# A nanobody against a Shimia isomerase

The binder covers a stretch of helix and the loop that follows it on 5-carboxymethyl-2-hydroxymuconate Delta-isomerase from Shimia, a surface mixing small and hydrophobic side chains with exposed aspartates. All structures and binding effects described here are computed, and none is measured.

Target sequence: MPHLILEHSSELSESHDITALMDAVFDLASAHPVFAAAPAAVKVRSIACTNVRSGLTPETFAHLTVKMLSGRSTEAKAGLAEDLLRLLHTHLTGVGSLSVEPVDMEREVYRKRAL

Starting nanobody (VHH), numbered sequentially rather than by an antibody scheme: QVQLQESGGGSVQAGGSLKLSCAASGRTSDIAIMGWFRQAPGQDREFVATILKDGSRFYADSVKGRFTISRDNAKNTGYLQMNSLKPEDTAVYYCAARLEPYGRGSTAEYYWGQGTQVTVSS

The two are predicted to dock like this:
């Protein structure tokens, strides 16, 4: 059940189309072989961060966390991350730092309910 | 509503080629993703390939370099060109489509075709 969470410096809400980015992330994740068995389970969201410091110039950033149930290989997670990073790069021109972090959730303790 | 009809299945010898087609009807202007899945007897349904509206394509590792997915939006038709076929490619191939959720915002369900048999003999 993947959760894709974009944390970003708040300026990006004005300088870029974050809605279009979230739509594109949803479509890519839903079509990606890593999640294609259960595309309805893909959830995406963004969080604008107002109190940011970075050692880079420009100090703007976007970081996409991809929380997924454990069991995928390192190669599969790296490939997904590279595909998503390319998408971020296309949408977030001029942003100082872009990163994608696949993160395993422990399968035995994860619980959900969907209507 | 979207209805999907596959065609182009059949029997070929190993090393051969087939081209599958998936004709979509109904509300086809909203199709965000078209794809192909396959199921061999006694196996779970397996992802093969997807293509997004923007032309981005994804493949299972087992078919990369041999299969090519495409779509013709004017004809509302998706295609799977299968080259260098192997006996392990034998399966029922299902076309799948997912609508854009934007106007409705509710469910991102896949619509499924009835399947077309592909048999690859050695």
């Amino acid at each position: 059940m993947p959760h894709l969470i974009l944390e970003h410096s708040s300026e990006l809400s004005e300088s870029h189309d974050i809605t279009a980015l979230m739509d594109a992330v949803f479509d890519l994740a839903s079509a990606h072989p890593v999640f294609a068995a259960a595309p309805a389970a893909v959830k995406v969201r963004s969080i604008a961060c107002t109190n940011v410091r970075s050692g880079l110039t420009p100090e703007t950033f976007a970081h996409l966390t991809v929380k997924m149930l454990s069991g995928r290989s390192t190669e599969a997670k790296a490939g997904l991350a590279e595909d998503l990073l390319r998408l971020l790069h296309t949408h977030l021109t001029g942003v100082g730092s872009l990163s994608v972090e696949p993160v395993d959730m422990e399968r035995e303790v994860y619980r959900k309910r969907a209507l | 509503q979207v209805q999907l009809q596959e065609s182009g299945g059949g029997s070929v010898q190993a090393g051969g080629s087939l081209k599958l087609s998936c004709a979509a009807s109904g509300r086809t202007s909203d199709i965000a993703i078209m794809g192909w899945f396959r199921q061999a007897p006694g196996q779970d349904r397996e992802f093969v390939a997807t293509i997004l509206k923007d032309g981005s394509r994804f493949y299972a590792d087992s078919v990369k370099g041999r299969f090519t997915i495409s779509r013709d939006n004017a004809k509302n038709t998706g295609y799977l060109q299968m080259n260098s076929l192997k006996p392990e490619d034998t399966a029922v191939y299902y076309c799948a489509a997912r609508l854009e959720p934007y106007g409705r915002g509710s469910t991102a369900e896949y619509y499924w075709g009835q399947g077309t048999q592909v048999t690859v003999s050695s």

At the start, the binder's CDR3 meets target D23, F26, D27, S30 and P39. CDR1 touches S30 and A31, CDR2 covers D27, L28 and A31 through P33, and framework F47 rests on target P33 and A36. Each step edits the running best and is compared with it.

## Step 1: A32P

A32P, in CDR1, is predicted to be tolerated, with essentially no change. The alanine has no lasting target contact and the proline only grazes target D27, so this looks like a peripheral position. The starting design remains the running best.

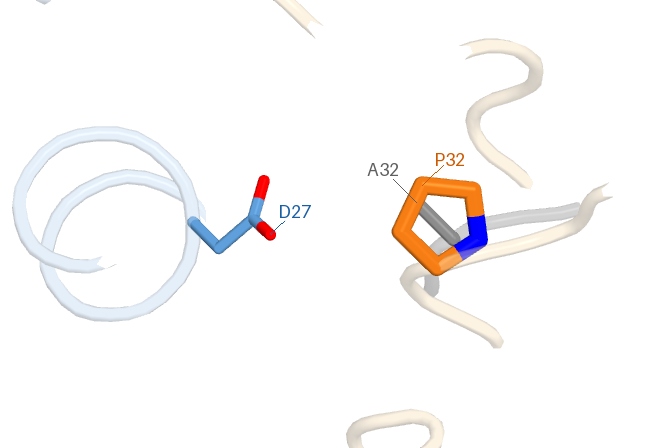
A32P beside target D27, with the old side chain gray, the new one orange and target residues blue. Only one of the repeated predictions is pictured each time, with dashes for its possible hydrogen bonds; the text counts only contacts that most of the models share.

## Step 2: P101F and S106G

Together, these CDR3 edits are predicted to stabilize the complex, and both are carried forward. F101 lies against target F26 as the proline did, perhaps covering that ring with more hydrophobic surface. Neither serine nor glycine at 106 holds a target contact, but glycine could alter the loop's shape, so the credit stays shared.

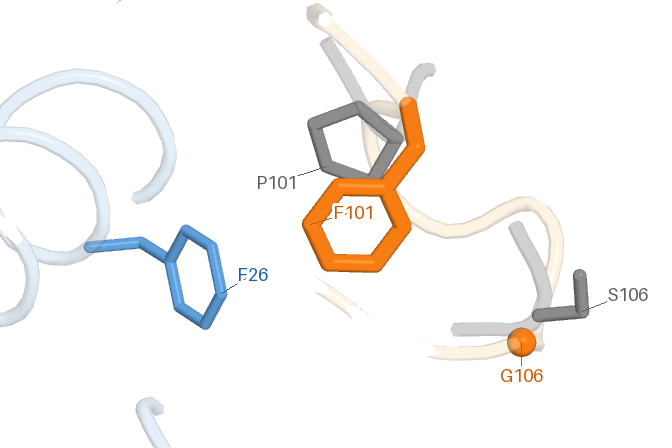
P101F and S106G, shown with target F26.

## Step 3: F58V and Y110D

This pair is predicted to be severely damaging and is dropped. In CDR2, F58 spans target L28, A31, H32, P33 and D83; in CDR3, Y110 hydrogen-bonds to the target's S30 backbone and leans on P39. With both rings gone, the nanobody cannot be placed reliably, and either edit could be responsible.

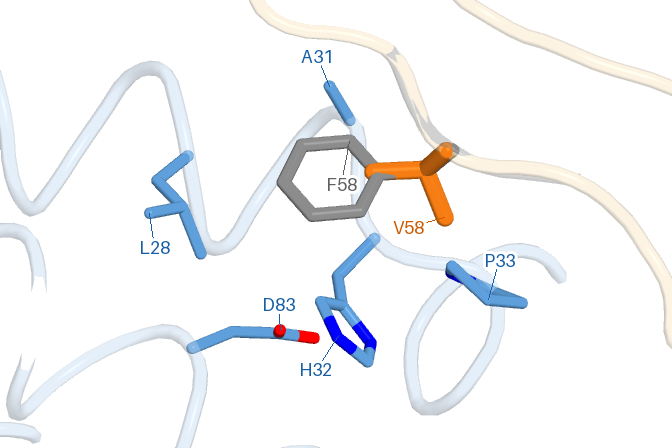
F58V laid onto the earlier design's pose, with target L28, A31, H32, P33 and D83.

## Step 4: A32P and Y110W

The combination is predicted to be advantageous and becomes the running best. Tryptophan keeps the tyrosine's contact with target P39 but hydrogen-bonds to the backbone of A36 instead of S30, and the binder's framework F37 now reaches A36 too. Position 32 skims target D27 before and after. Since A32P made little difference earlier, the broad indole is the likelier contributor, though it is not tested alone.

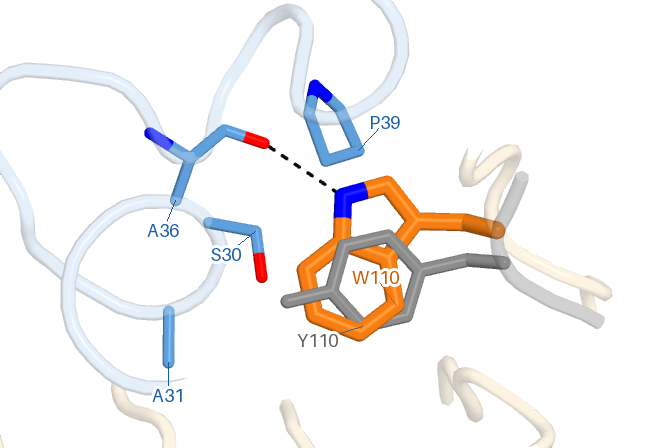
Y110W among target S30, A31, A36 and P39.

## Step 5: R98Q

R98Q, in CDR3, is predicted to destabilize the complex greatly, so arginine stays. R98 lies against target F26, hydrogen-bonds to S30 and forms a salt bridge with D27. Glutamine finds the S30 backbone and P39, and binder I33 picks up S30, but these apparently cannot replace a long, positive side chain reaching the aspartate.

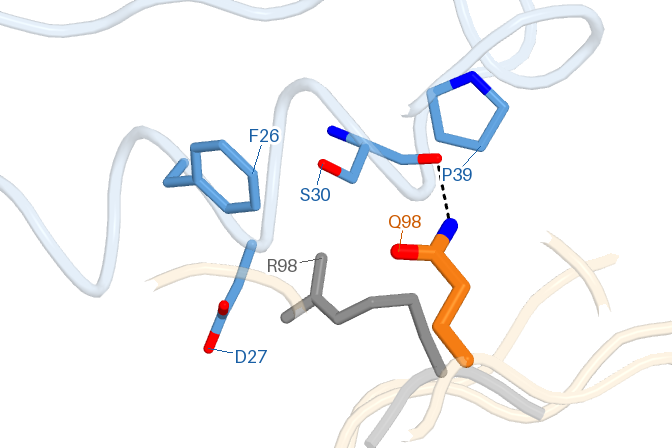
R98Q with target F26, D27, S30 and P39.

## Step 6: R98I and Y102H

These CDR3 edits are predicted to be damaging, and neither is kept. Isoleucine trades the arginine's contacts for one with target P39. Y102 rests on target D23 and hydrogen-bonds to D27, whereas the shorter histidine holds no contact. Both polar links to D27 thus disappear, probably outweighing new packing of binder I33 on S30 and A108 on P39.

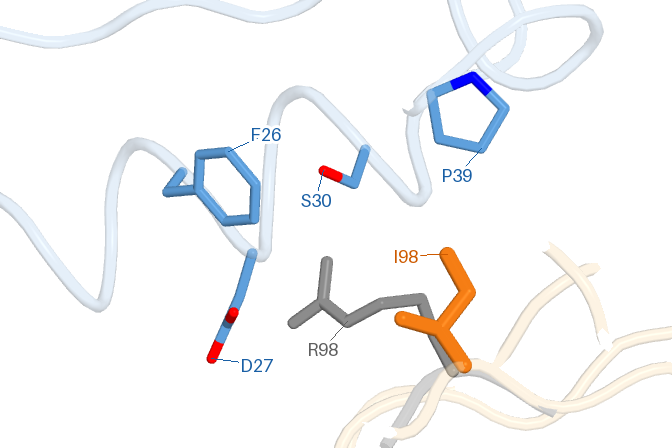
R98I with target F26, D27, S30 and P39.

## Step 7: F58Y and R98F

Strong destabilization is predicted for this pair, leaving the running best unchanged. Y58 retains target H32 and P33 but loses L28 and D83. F98 still meets target F26, yet cannot form a salt bridge or a side-chain hydrogen bond. Binder I33 gains S30, while A108 leaves F26 and W110 loses its bond to A36. The two edits' shares cannot be separated.

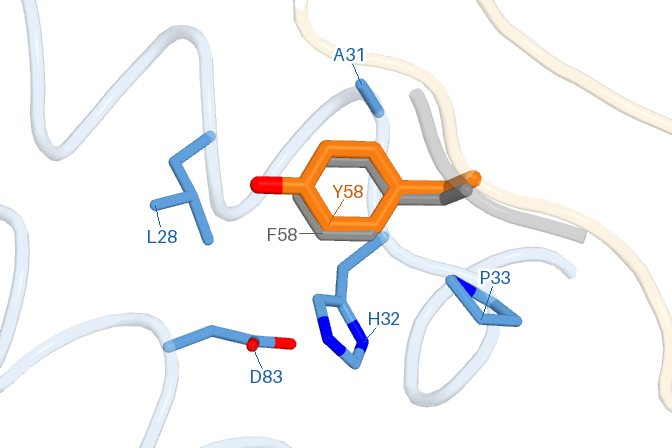
F58Y with target L28, A31, H32, P33 and D83.

## Step 8: F58E

On its own, F58E is predicted to be highly damaging and is discarded. No dependable binding arrangement emerges. Glutamate removes the ring covering target L28, H32 and P33 and would bring negative charge near D83, a plausible double penalty.

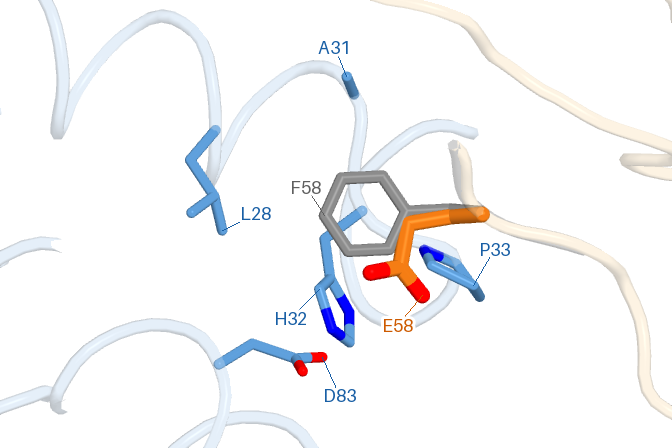
F58E laid onto the earlier design's pose, with target L28, A31, H32, P33 and D83.

## Step 9: T50L and T107F

These edits are predicted to destabilize the complex severely and are not retained. T50, in CDR2, sits against target A31 and hydrogen-bonds to its backbone, while T107, in CDR3, just brushes A40. Leucine lacks the hydroxyl and both replacements add bulk, but the variant's placement is too uncertain to show what goes amiss.

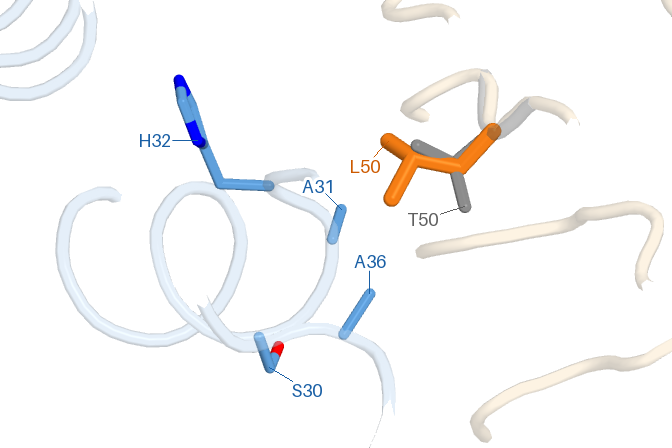
T50L laid onto the earlier design's pose, with target S30, A31, H32 and A36.

## Step 10: I33A and F58V

The pair is predicted to be very damaging, and the running best stands. I33, in CDR1, covers target D27 and A31, next to the patch under F58. Shrinking both presumably strips away too much packing, and again no reliable docking results. This does not establish what I33A would do alone.

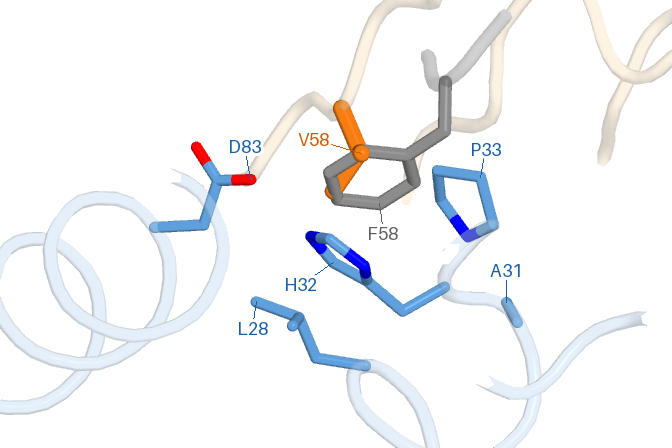
F58V with target L28, A31, H32, P33 and D83.

## Step 11: T107V

T107V is predicted to destabilize the complex, so threonine remains. Swapping hydroxyl for methyl loses a faint touch on target A40, while binder I33 gains S30 and A108 gains P39. These small shifts do not explain the outcome.

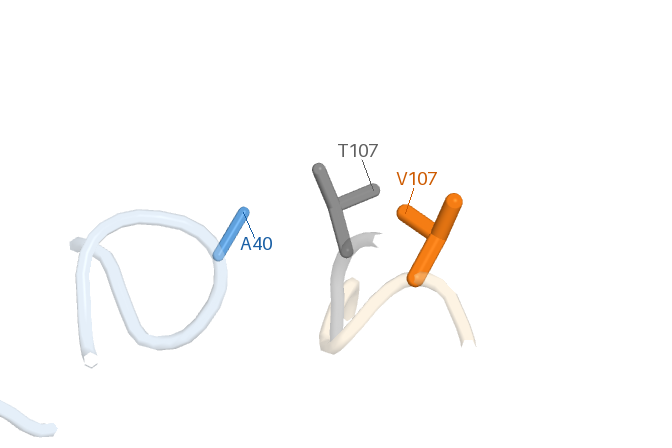
T107V near target A40.

## Step 12: R98I

Alone, R98I is predicted to be severely damaging and is set aside. Isoleucine again touches target P39 in place of F26, D27 and S30; binder I33 gains S30, and F37 loses A36. Hydrophobic packing seems a poor substitute for the charge pair. The contacts leave unclear why the penalty was smaller alongside Y102H.

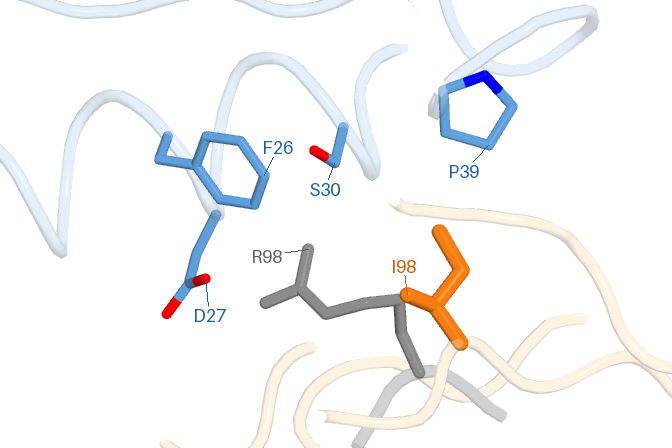
R98I with target F26, D27, S30 and P39.

## Step 13: E109G

This CDR3 edit is predicted to be damaging and is not adopted. Glutamate packs against target A40, whereas glycine only skims P39 and A40. Binder R98 loses its salt bridge to D27 and A108 leaves F26, despite new contacts from I33 to S30, R98 to P39 and F101 to D23. A more flexible glycine may let the loop settle differently.

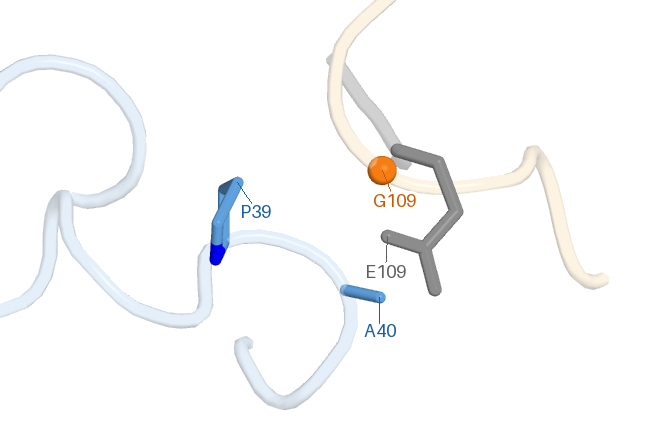
E109G beside target P39 and A40.

## Step 14: Y102R

Y102R is predicted to stabilize the complex and gives a new running best. Tyrosine offered packing on target D23 and a hydrogen bond to D27. Arginine keeps that packing, hydrogen-bonds to the D23 backbone and forms salt bridges with both aspartates, which lie one helical turn apart. This charge match probably outweighs the new proximity of binder E100 to the similarly negative D27.

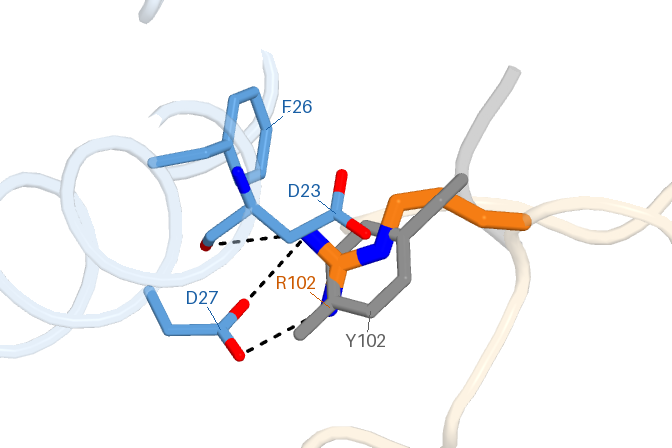
Y102R with target D23, F26 and D27.

## Step 15: I33V and R98Q

A large destabilization is predicted for these edits, and both are dropped. Valine keeps target A31 but no longer reaches D27. Glutamine exchanges the D27 salt bridge for hydrogen bonds to S30 and its backbone, and binder E109 loses A40. I33V is not isolated, but the result fits step 5 and suggests that R102 does not make R98 dispensable.

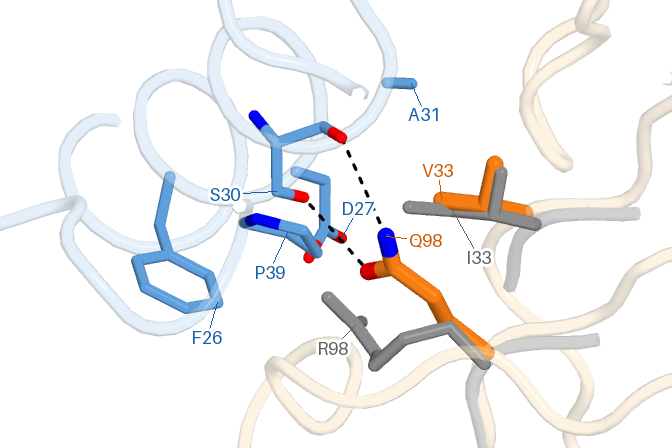
R98Q and I33V with target F26, D27, S30, A31 and P39.

## Step 16: F58R

F58R is predicted to be highly damaging, so phenylalanine stays. Arginine might in principle pair with target D83, yet no trustworthy placement emerges. With both charges faring badly here, the ring's fit over L28, H32 and P33 seems to be what counts.

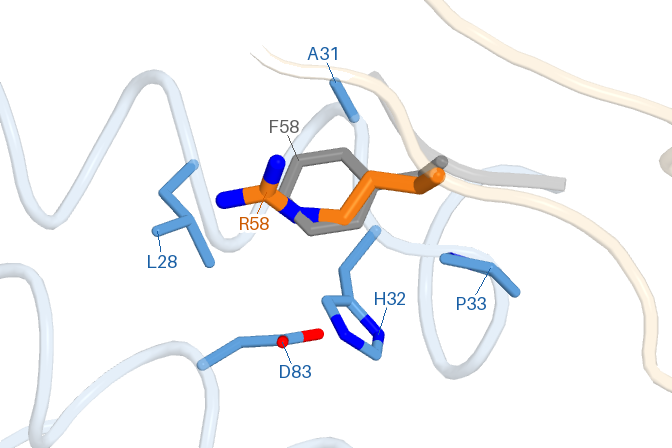
F58R laid onto the earlier design's pose, with target L28, A31, H32, P33 and D83.

## The resulting design

The overall best comes from step 14 and carries A32P, P101F, Y102R, S106G and Y110W. It is predicted to bind far better than the start, with a confidently modelled interface.

Its sequence: QVQLQESGGGSVQAGGSLKLSCAASGRTSDIPIMGWFRQAPGQDREFVATILKDGSRFYADSVKGRFTISRDNAKNTGYLQMNSLKPEDTAVYYCAARLEFRGRGGTAEWYWGQGTQVTVSS

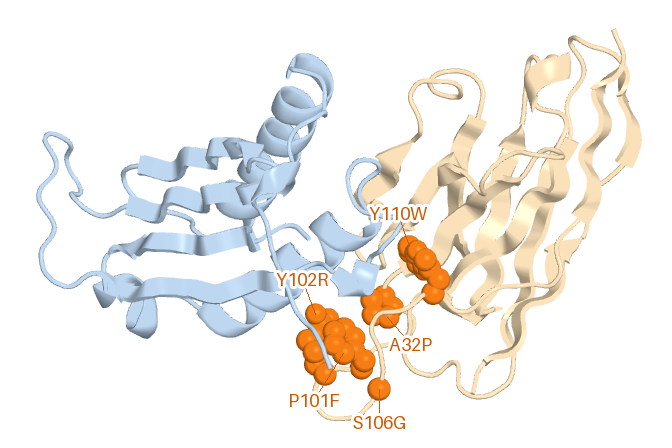
The whole final complex, with the target pale blue, the binder pale orange and side chains that differ from the start as orange spheres.

## What this target wants

The predictions favor positive charge facing target D23 and D27, supplied by arginines at binder positions 98 and 102. At the neighboring hydrophobic patch they favor phenylalanine at 58, over target L28, H32 and P33. Aromatics also appear to suit position 101, against target F26, and position 110, where tryptophan covers P39 and bonds to the A36 backbone, though both arrived with a second edit.

Around target A31, the predictions support keeping binder I33 and the small, hydrogen-bonding T50, each changed only in pairs. They argue against neutral replacements for R98, charge at 58, valine at 107 and glycine at 109.